The starting design is a nanobody directed at a DUF4258 domain-containing protein from Sphingomonadales. Nothing here was tested in an assay: the structures and all effects on binding are model predictions.

Target sequence: MRQATAKTVVDFKPSAERIQQTIRAIAEKDHKVFFGPHSKRRMHERGITRLDAVRVLKKGHVDGVIVPGDKVGEWKCKITGKVKGSREIGVVTIVSNGTSIFVKTVEWEDL

Starting nanobody: QVQLQESGGGLVQPGGSLRLSCTASESLSSISRMGWYRQISGKERELVARIKLGTGRTDYSDSVKGRFTITRDNTKNTVYLQMNSLKRGDTAVYYCNAQVLEDDGTAYIWGQGTQVTVSS

This is the structural model for those sequences.
Amino acid sequence: MRQATAKTVVDFKPSAERIQQTIRAIAEKDHKVFFGPHSKRRMHERGITRLDAVRVLKKGHVDGVIVPGDKVGEWKCKITGKVKGSREIGVVTIVSNGTSIFVKTVEWEDL
Amino acid sequence: QVQLQESGGGLVQPGGSLRLSCTASESLSSISRMGWYRQISGKERELVARIKLGTGRTDYSDSVKGRFTITRDNTKNTVYLQMNSLKRGDTAVYYCNAQVLEDDGTAYIWGQGTQVTVSS
Repeated sequence: MRQATAKTVVDFKPSAERIQQTIRAIAEKDHKVFFGPHSKRRMHERGITRLDAVRVLKKGHVDGVIVPGDKVGEWKCKITGKVKGSREIGVVTIVSNGTSIFVKTVEWEDL
Repeated sequence: QVQLQESGGGLVQPGGSLRLSCTASESLSSISRMGWYRQISGKERELVARIKLGTGRTDYSDSVKGRFTITRDNTKNTVYLQMNSLKRGDTAVYYCNAQVLEDDGTAYIWGQGTQVTVSS
């Protein structure tokens, strides 16, 4: 049997494990991780570097829910991981068609 | 905006148990994390227990590990805190918290708080 009835859904929500693995694979290719002006401003204000954020994308974990982004094929989630000693950051990201990451913002998790 | 309704607080003797409930006004599938913080009189609000609703993974403060358990019921949009082996030091106002992903970061939504008093 298969997938009992293919829905007319254009896009299926990935599992936490699947999107986590996808994010890690994308993050190994630095040119596929994009930071907009807003995320750069927040990182500057919060003392979090691009290297910190990319390290968390490579080695962190999905923290919370996975929700649709604005466009078909986009999924938004937060990846968390430790940086600089024992503190954690969260990287709020949209994964686009499983091929690229847009970092929406970065925040400290202990506040 | 998500709204939270708490219940289950009250007066209990040391060693006793209580279960707190927190019902969200929308599906838990749209909420990143839910949990409980508490404010002991004279102290700052502190994390007690939290569940990551996408994965089901839980975090507990050291002071409650082994005694408190956080669970969820997606069909009722509700998160529960089972509090066992209560001690006088657990006396506090307990606040439900929900964390929702927004473009500018995580929005923190708070319940009204419910009093838990452990006293003989």

Residues are numbered sequentially along each chain, not by an antibody scheme. The binder's Arg33 in CDR1 forms salt bridges with target Asp63 and Glu109, and Lys52 in CDR2 also pairs with Asp63. In CDR3, Leu101 rests against target Cys77, Lys78 and Val92, while Thr106 hydrogen-bonds to Lys78 and Glu107. Binder Asp103 pairs with target Lys76, and binder Asp104 engages target His38 and Arg42. Each round mutates the reference, meaning the best design so far, and is compared with it.

## Round 1: Gly105→Ser

Binder Gly105 in CDR3 grazes target Thr105 and Glu107. Given Gly105→Ser, the variant is expected to fall short of the reference in binding. It cannot be placed reliably on the target, possibly because the loop needs glycine's backbone freedom.

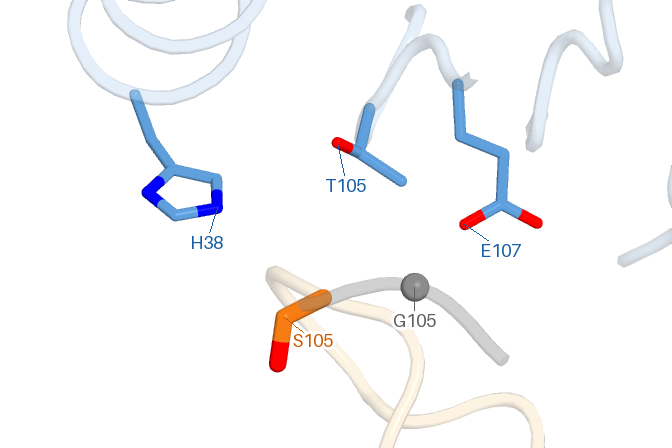
Gly105→Ser near target His38, Thr105 and Glu107, with the old residue gray, the new one orange and target residues blue. In every panel, a dashed line is a polar contact in that particular model; some don't hold up in repeat predictions, and the text doesn't count them.

## Round 2: Ser32→Asn

Binder Ser32 in CDR1 lightly contacts the target loop at Asp63, Gly64 and Val65. Versus the reference, Ser32→Asn is predicted to bind better, and it is carried forward. Asn32 hydrogen-bonds to the backbone of Asp63 and Val65 and lies against Gly64, while binder Leu101 gains contact with Val65. The longer amide probably reaches backbone groups that serine cannot.

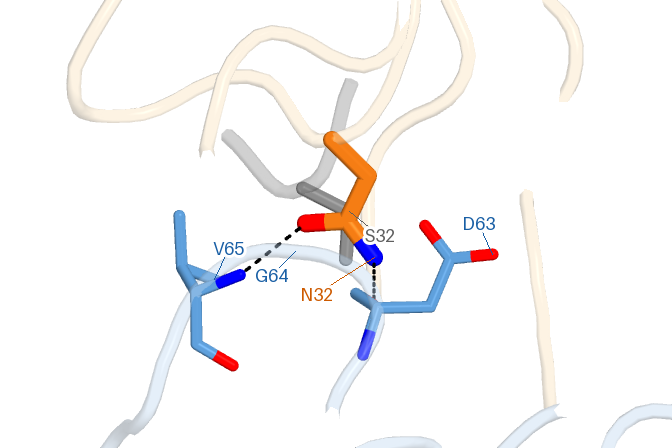
Ser32→Asn with target Asp63, Gly64 and Val65.

## Round 3: Asp103→Tyr

Binder Asp103 in CDR3 forms a salt bridge with target Lys76. With Asp103→Tyr, the modelled binder grips the target less well. Its placement is uncertain, but losing the charge that complements the lysine is a plausible cause.

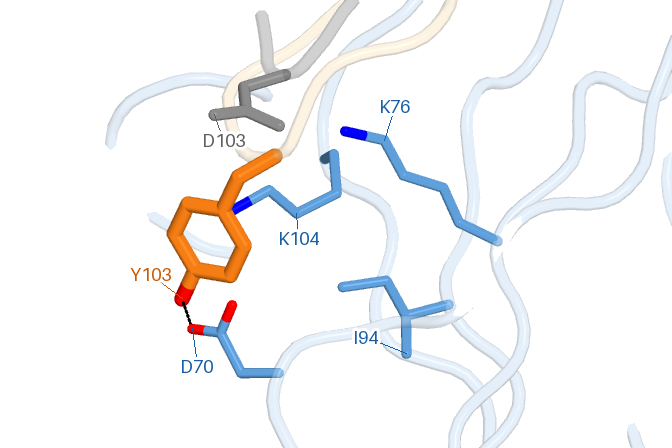
Asp103→Tyr with target Asp70, Lys76, Ile94 and Lys104.

## Round 4: Arg33→Tyr

Binder Arg33 bridges target Asp63 and Glu109. When Arg33→Tyr is evaluated, the result is a far looser predicted binder than the reference. No dependable binding geometry emerges, probably because a neutral ring cannot pair with these carboxylates as arginine does.

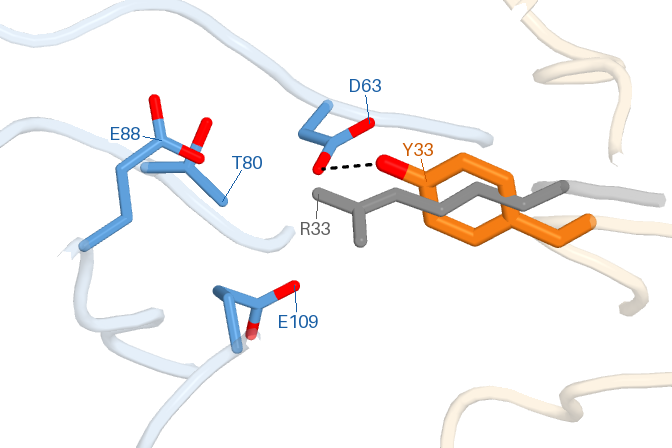
Arg33→Tyr with target Asp63, Thr80, Glu88 and Glu109.

## Round 5: Ser30→Tyr

Binder Ser30 in CDR1 just brushes target Val65. For Ser30→Tyr, computed binding gets worse. Tyrosine adds nothing against Val65. Although binder Asp104 now leans on target His38, Asn32 loses its hydrogen bond to Asp63 and Leu101 loses Val65, suggesting that the bulky ring unsettles its neighbors.

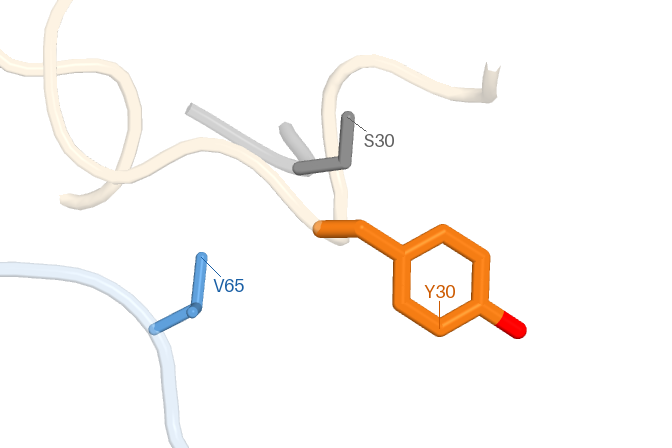
Ser30→Tyr beside target Val65.

## Round 6: Ser30→Thr

The same binder serine, at the edge of target Val65, becomes threonine. The Ser30→Thr variant should, by prediction, bind about as well as the reference. Contact with Val65 stays marginal, so the extra methyl seems to be tolerated without contributing. Serine is retained.

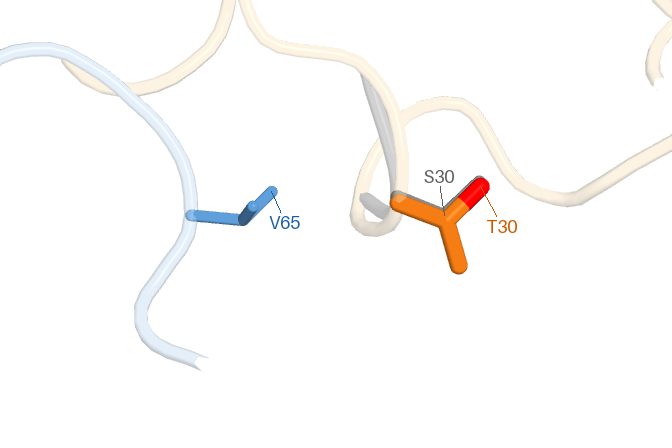
Ser30→Thr beside target Val65.

## Round 7: Gln99→Ser

Binder Gln99 in CDR3 has no lasting contact with the target. Given Gln99→Ser, the variant is expected to surpass the reference in binding, and it becomes the new reference. Serine makes no steady contact either, but binder Tyr108 and Trp110 now rest on target Leu111, and Thr106 gains backbone hydrogen bonding to target Glu107. The effect appears indirect: a smaller side chain may let CDR3 settle closer.

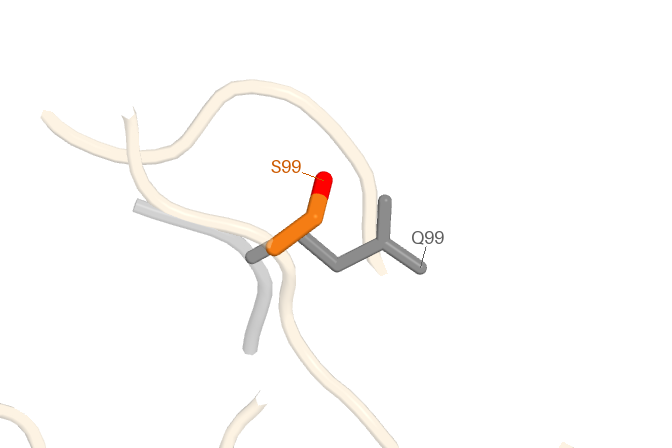
Gln99→Ser, with no target residue near enough to draw.

## Round 8: Tyr108→His

Binder Tyr108 in CDR3 lies against Leu111, the target's last residue. Versus the reference, Tyr108→His is predicted to bind worse. Histidine only skims the leucine here, so the cost probably comes from reduced hydrophobic contact.

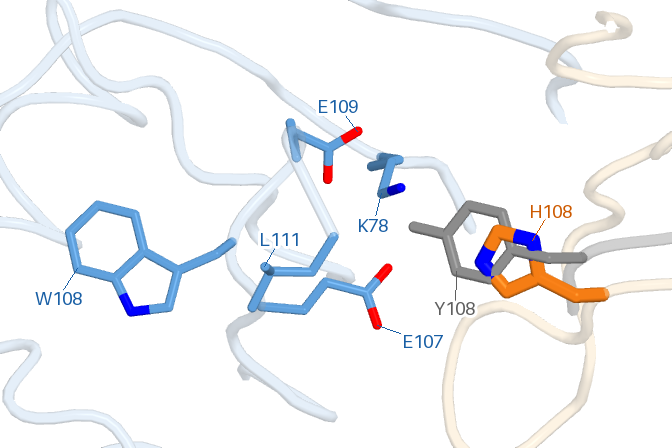
Tyr108→His with target Lys78, Glu107, Trp108, Glu109 and Leu111.

## Round 9: Gly105→Ser

Binder Gly105 now sits in light contact with target Val92, Thr105 and Glu107. With Gly105→Ser on this background, the modelled binder grips the target less well. Serine brushes Thr105 and Glu107 but forms no new bond. These small contact changes explain little, though both serine results fit a loop that prefers glycine.

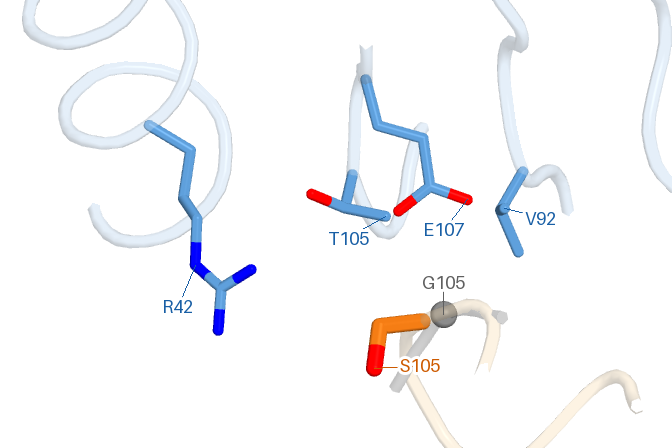
Gly105→Ser with target Arg42, Val92, Thr105 and Glu107.

## Round 10: Thr106→Ile

Binder Thr106 hydrogen-bonds to target Lys78 and Glu107, and also holds Glu107 through the backbone. Evaluating Thr106→Ile yields a much looser predicted binder, with no trustworthy placement. Isoleucine keeps the branched shape but lacks the hydroxyl, which likely leaves a greasy group between charged residues.

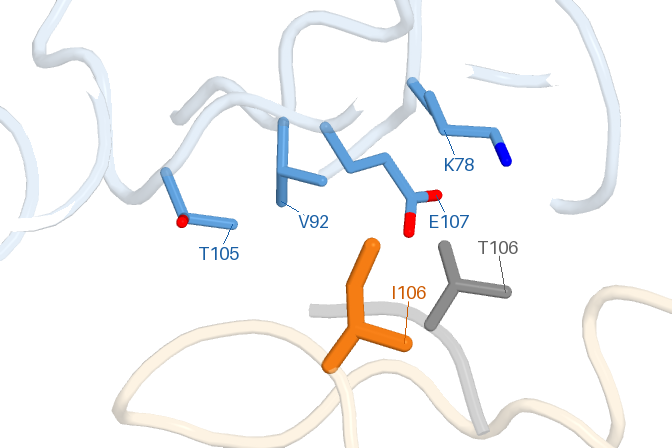
Thr106→Ile with target Lys78, Val92, Thr105 and Glu107.

## Round 11: Ile31→Trp

Binder Ile31 in CDR1 has only glancing contact with target Val65. For Ile31→Trp, computed binding gets far worse. The variant's position on the target is unresolved, and the slight original contact does not explain the loss. The large indole may crowd the interface or distort CDR1.

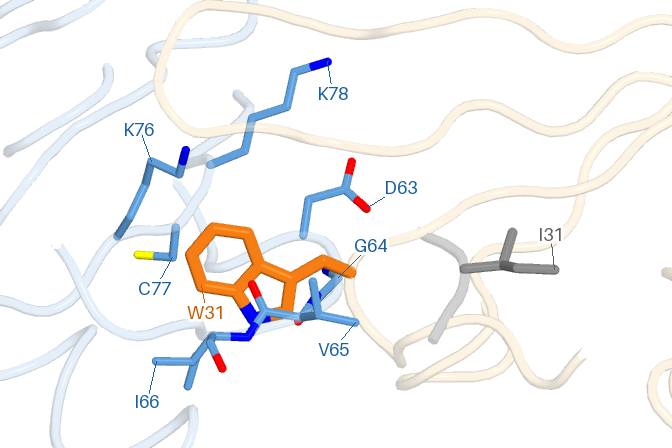
Ile31→Trp laid onto the earlier design's pose, with target residues including Asp63, Val65, Lys76 and Lys78.

## Round 12: Leu101→Gln

Binder Leu101 nestles among target Val65, Lys76, Cys77 and Val92. The Leu101→Gln variant is expected to bind far less tightly than the reference. The model finds no convincing arrangement, likely because a polar amide is poorly suited to burial in this largely nonpolar patch.

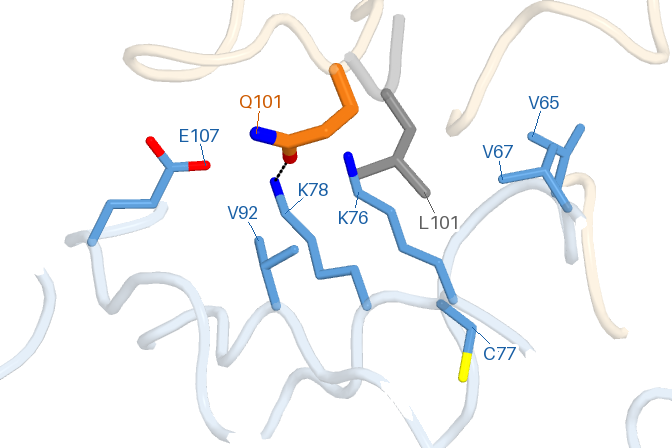
Leu101→Gln with target residues including Val65, Lys76, Cys77 and Val92.

## Round 13: Lys52→Ile

Binder Lys52 lies along target Asp63 and, in this reference, pairs with Glu88. Given Lys52→Ile, the variant is expected to roughly equal the reference in binding. Isoleucine keeps the contact with Asp63, and binder Arg50 takes over the salt bridge to Glu88, although Leu101 loses target Val65. The arginine may compensate for the missing charge. Lysine stays.

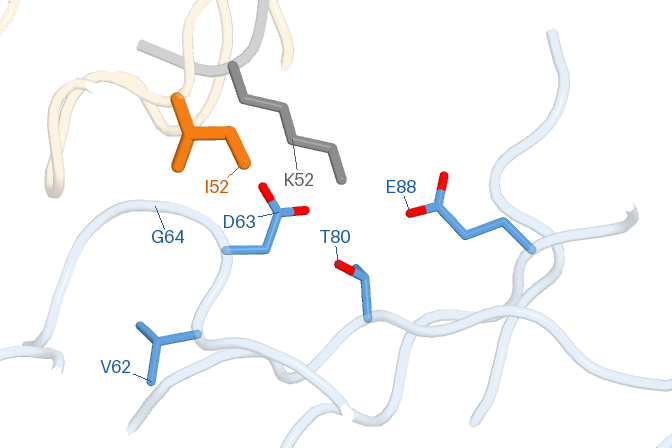
Lys52→Ile with target Val62, Asp63, Gly64, Thr80 and Glu88.

## Round 14: Tyr108→Ser

Binder Tyr108 covers part of target Leu111. Versus the reference, Tyr108→Ser is predicted to bind worse. Serine makes no sustained contact, and binder Tyr37 also leaves Leu111. Binder Arg33 loses its salt bridges to target Asp63 and Glu88 and sits near the like-charged Lys78, so the ring may help hold the wider interface in position.

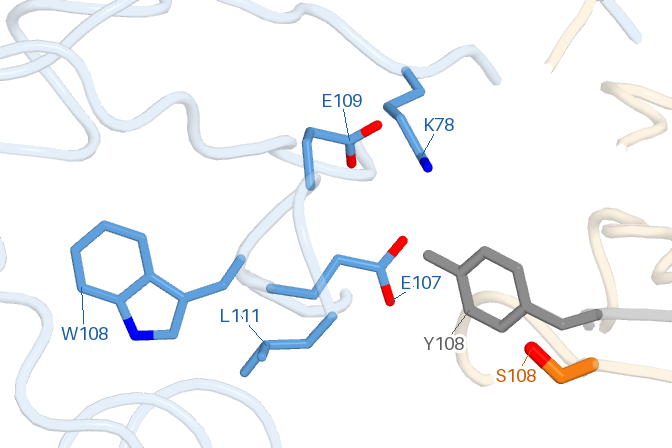
Tyr108→Ser with target Lys78, Glu107, Trp108, Glu109 and Leu111.

## Round 15: Gly54→Leu

Binder Gly54 in CDR2 makes no consistent contact with the target. With Gly54→Leu, the modelled binder grips the target far better, and the mutation joins the reference. Leucine reaches target Ala16, in a helix, and Val62, in a loop. It probably buries a nonpolar surface that glycine leaves uncovered.

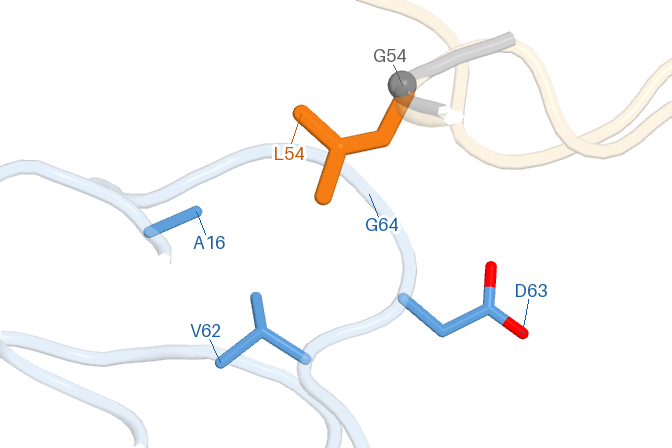
Gly54→Leu with target Ala16, Val62, Asp63 and Gly64.

## Round 16: Arg50→Ser

Binder Arg50 in CDR2 hydrogen-bonds to the backbone of target Glu109. Arg50→Ser, once evaluated, gives a far looser predicted binder than the reference. Serine has no stable contact, and a new one between binder Leu54 and target Gly64 does not make up for it. Both arginine's reach and its charge near this acidic region may matter.

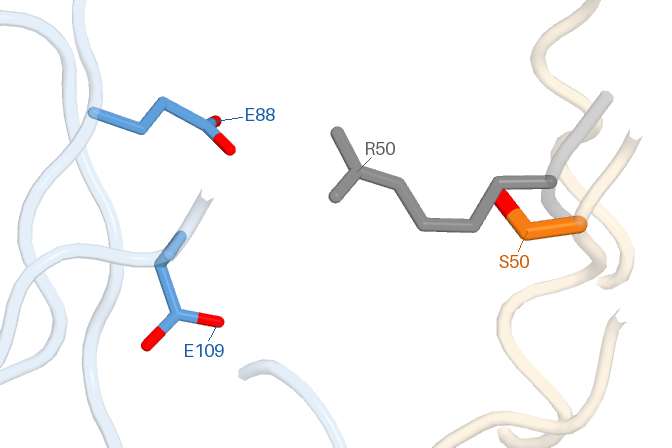
Arg50→Ser with target Glu88 and Glu109.

## Round 17: Tyr108→His

Binder Tyr108 still rests on target Leu111 in the reference carrying Leu54. For Tyr108→His, computed binding stays about where it was, and tyrosine is kept. Unlike in round 8, histidine remains seated against the leucine. This suggests that the contact matters more than which ring makes it, and that histidine's fit depends on the rest of the design.

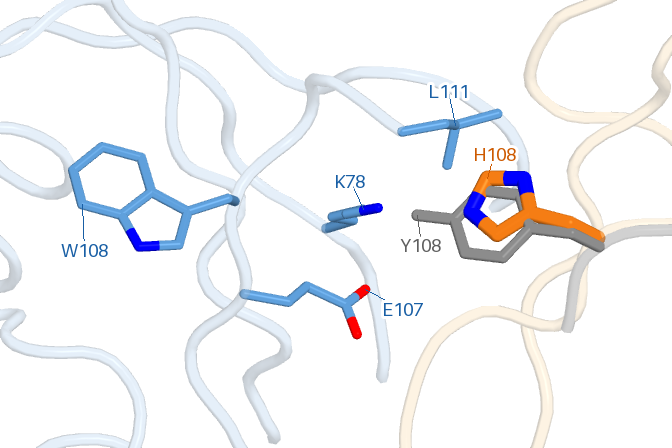
Tyr108→His with target Lys78, Glu107, Trp108 and Leu111.

## Round 18: Glu102→Tyr

Binder Glu102 in CDR3 makes a backbone hydrogen bond to target Lys76. The Glu102→Tyr variant is expected to bind less tightly than the reference. That bond survives, so the contacts do not account for the decline.

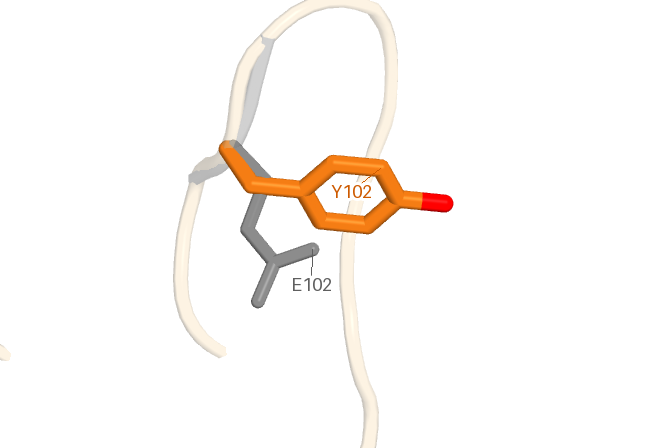
Glu102→Tyr, with no target residue close enough to show.

## Round 19: Arg33→His

Binder Arg33 now forms salt bridges with target Asp63, Glu88 and Glu109. Given Arg33→His, the variant is expected to fall far short of the reference in binding. Histidine only grazes Asp63 and Glu109. Like tyrosine, it presumably lacks the reach and dependable positive charge that this acidic cluster calls for.

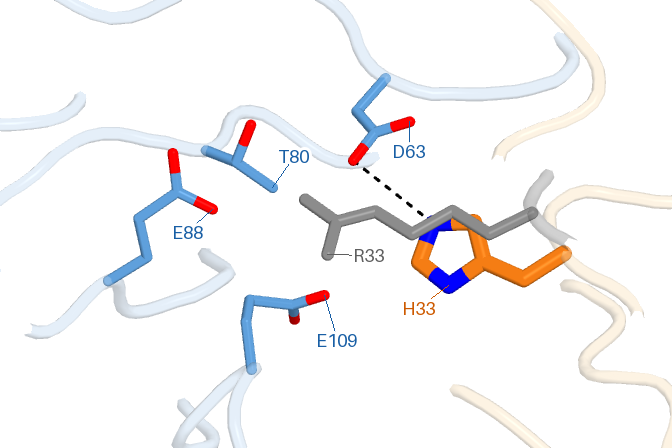
Arg33→His with target Asp63, Thr80, Glu88 and Glu109.

## The final design

The best design carries Ser32→Asn/Gly54→Leu/Gln99→Ser. It is predicted to bind far better than the starting nanobody, and its interface is modelled with confidence.

Final sequence: QVQLQESGGGLVQPGGSLRLSCTASESLSSINRMGWYRQISGKERELVARIKLLTGRTDYSDSVKGRFTITRDNTKNTVYLQMNSLKRGDTAVYYCNASVLEDDGTAYIWGQGTQVTVSS

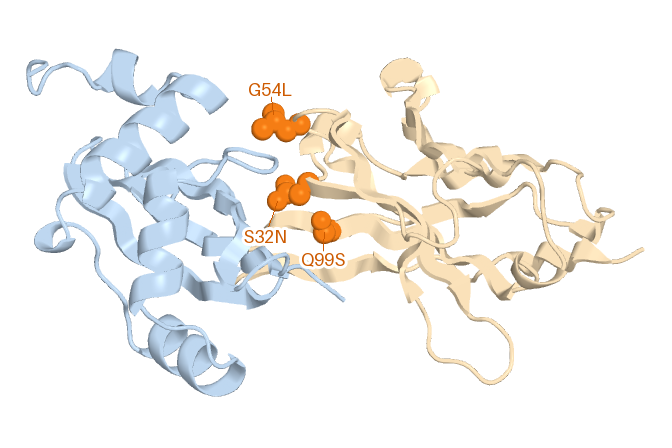
The whole final complex, with the target pale blue, the binder pale orange and side chains that differ from the start as orange spheres.

## What the target wants from a binder

Around the target's acidic Asp63, Glu88 and Glu109, the predictions favor long, positive side chains: arginine at binder position 33 for salt bridges, and at 50 to reach the Glu109 backbone. The charge of binder Lys52 appears dispensable when Arg50 can substitute. Other polar sites favor matched partners, with binder Asn32 on the backbone of the Asp63–Val65 loop, Thr106 between target Lys78 and Glu107, and Asp103 opposite target Lys76.

The target's nonpolar patches favor hydrophobic cover. Binder Leu101 sits against Val65, Cys77 and Val92, and Leu54 against Ala16 and Val62. A ring at binder position 108, most reliably tyrosine, joins framework Tyr37 and Trp110 on target Leu111. A small residue at binder position 99 seems to help that contact form.

The predictions argue against removing either arginine, making Leu101 polar, taking the hydroxyl from Thr106 or shrinking Tyr108 to serine. They also disfavor serine in place of Gly105, and the large aromatics tried at binder positions 30, 31, 102 and 103. Added size pays off in the model where it meets a suitable partner, as with an amide facing exposed backbone or a leucine facing uncovered nonpolar surface.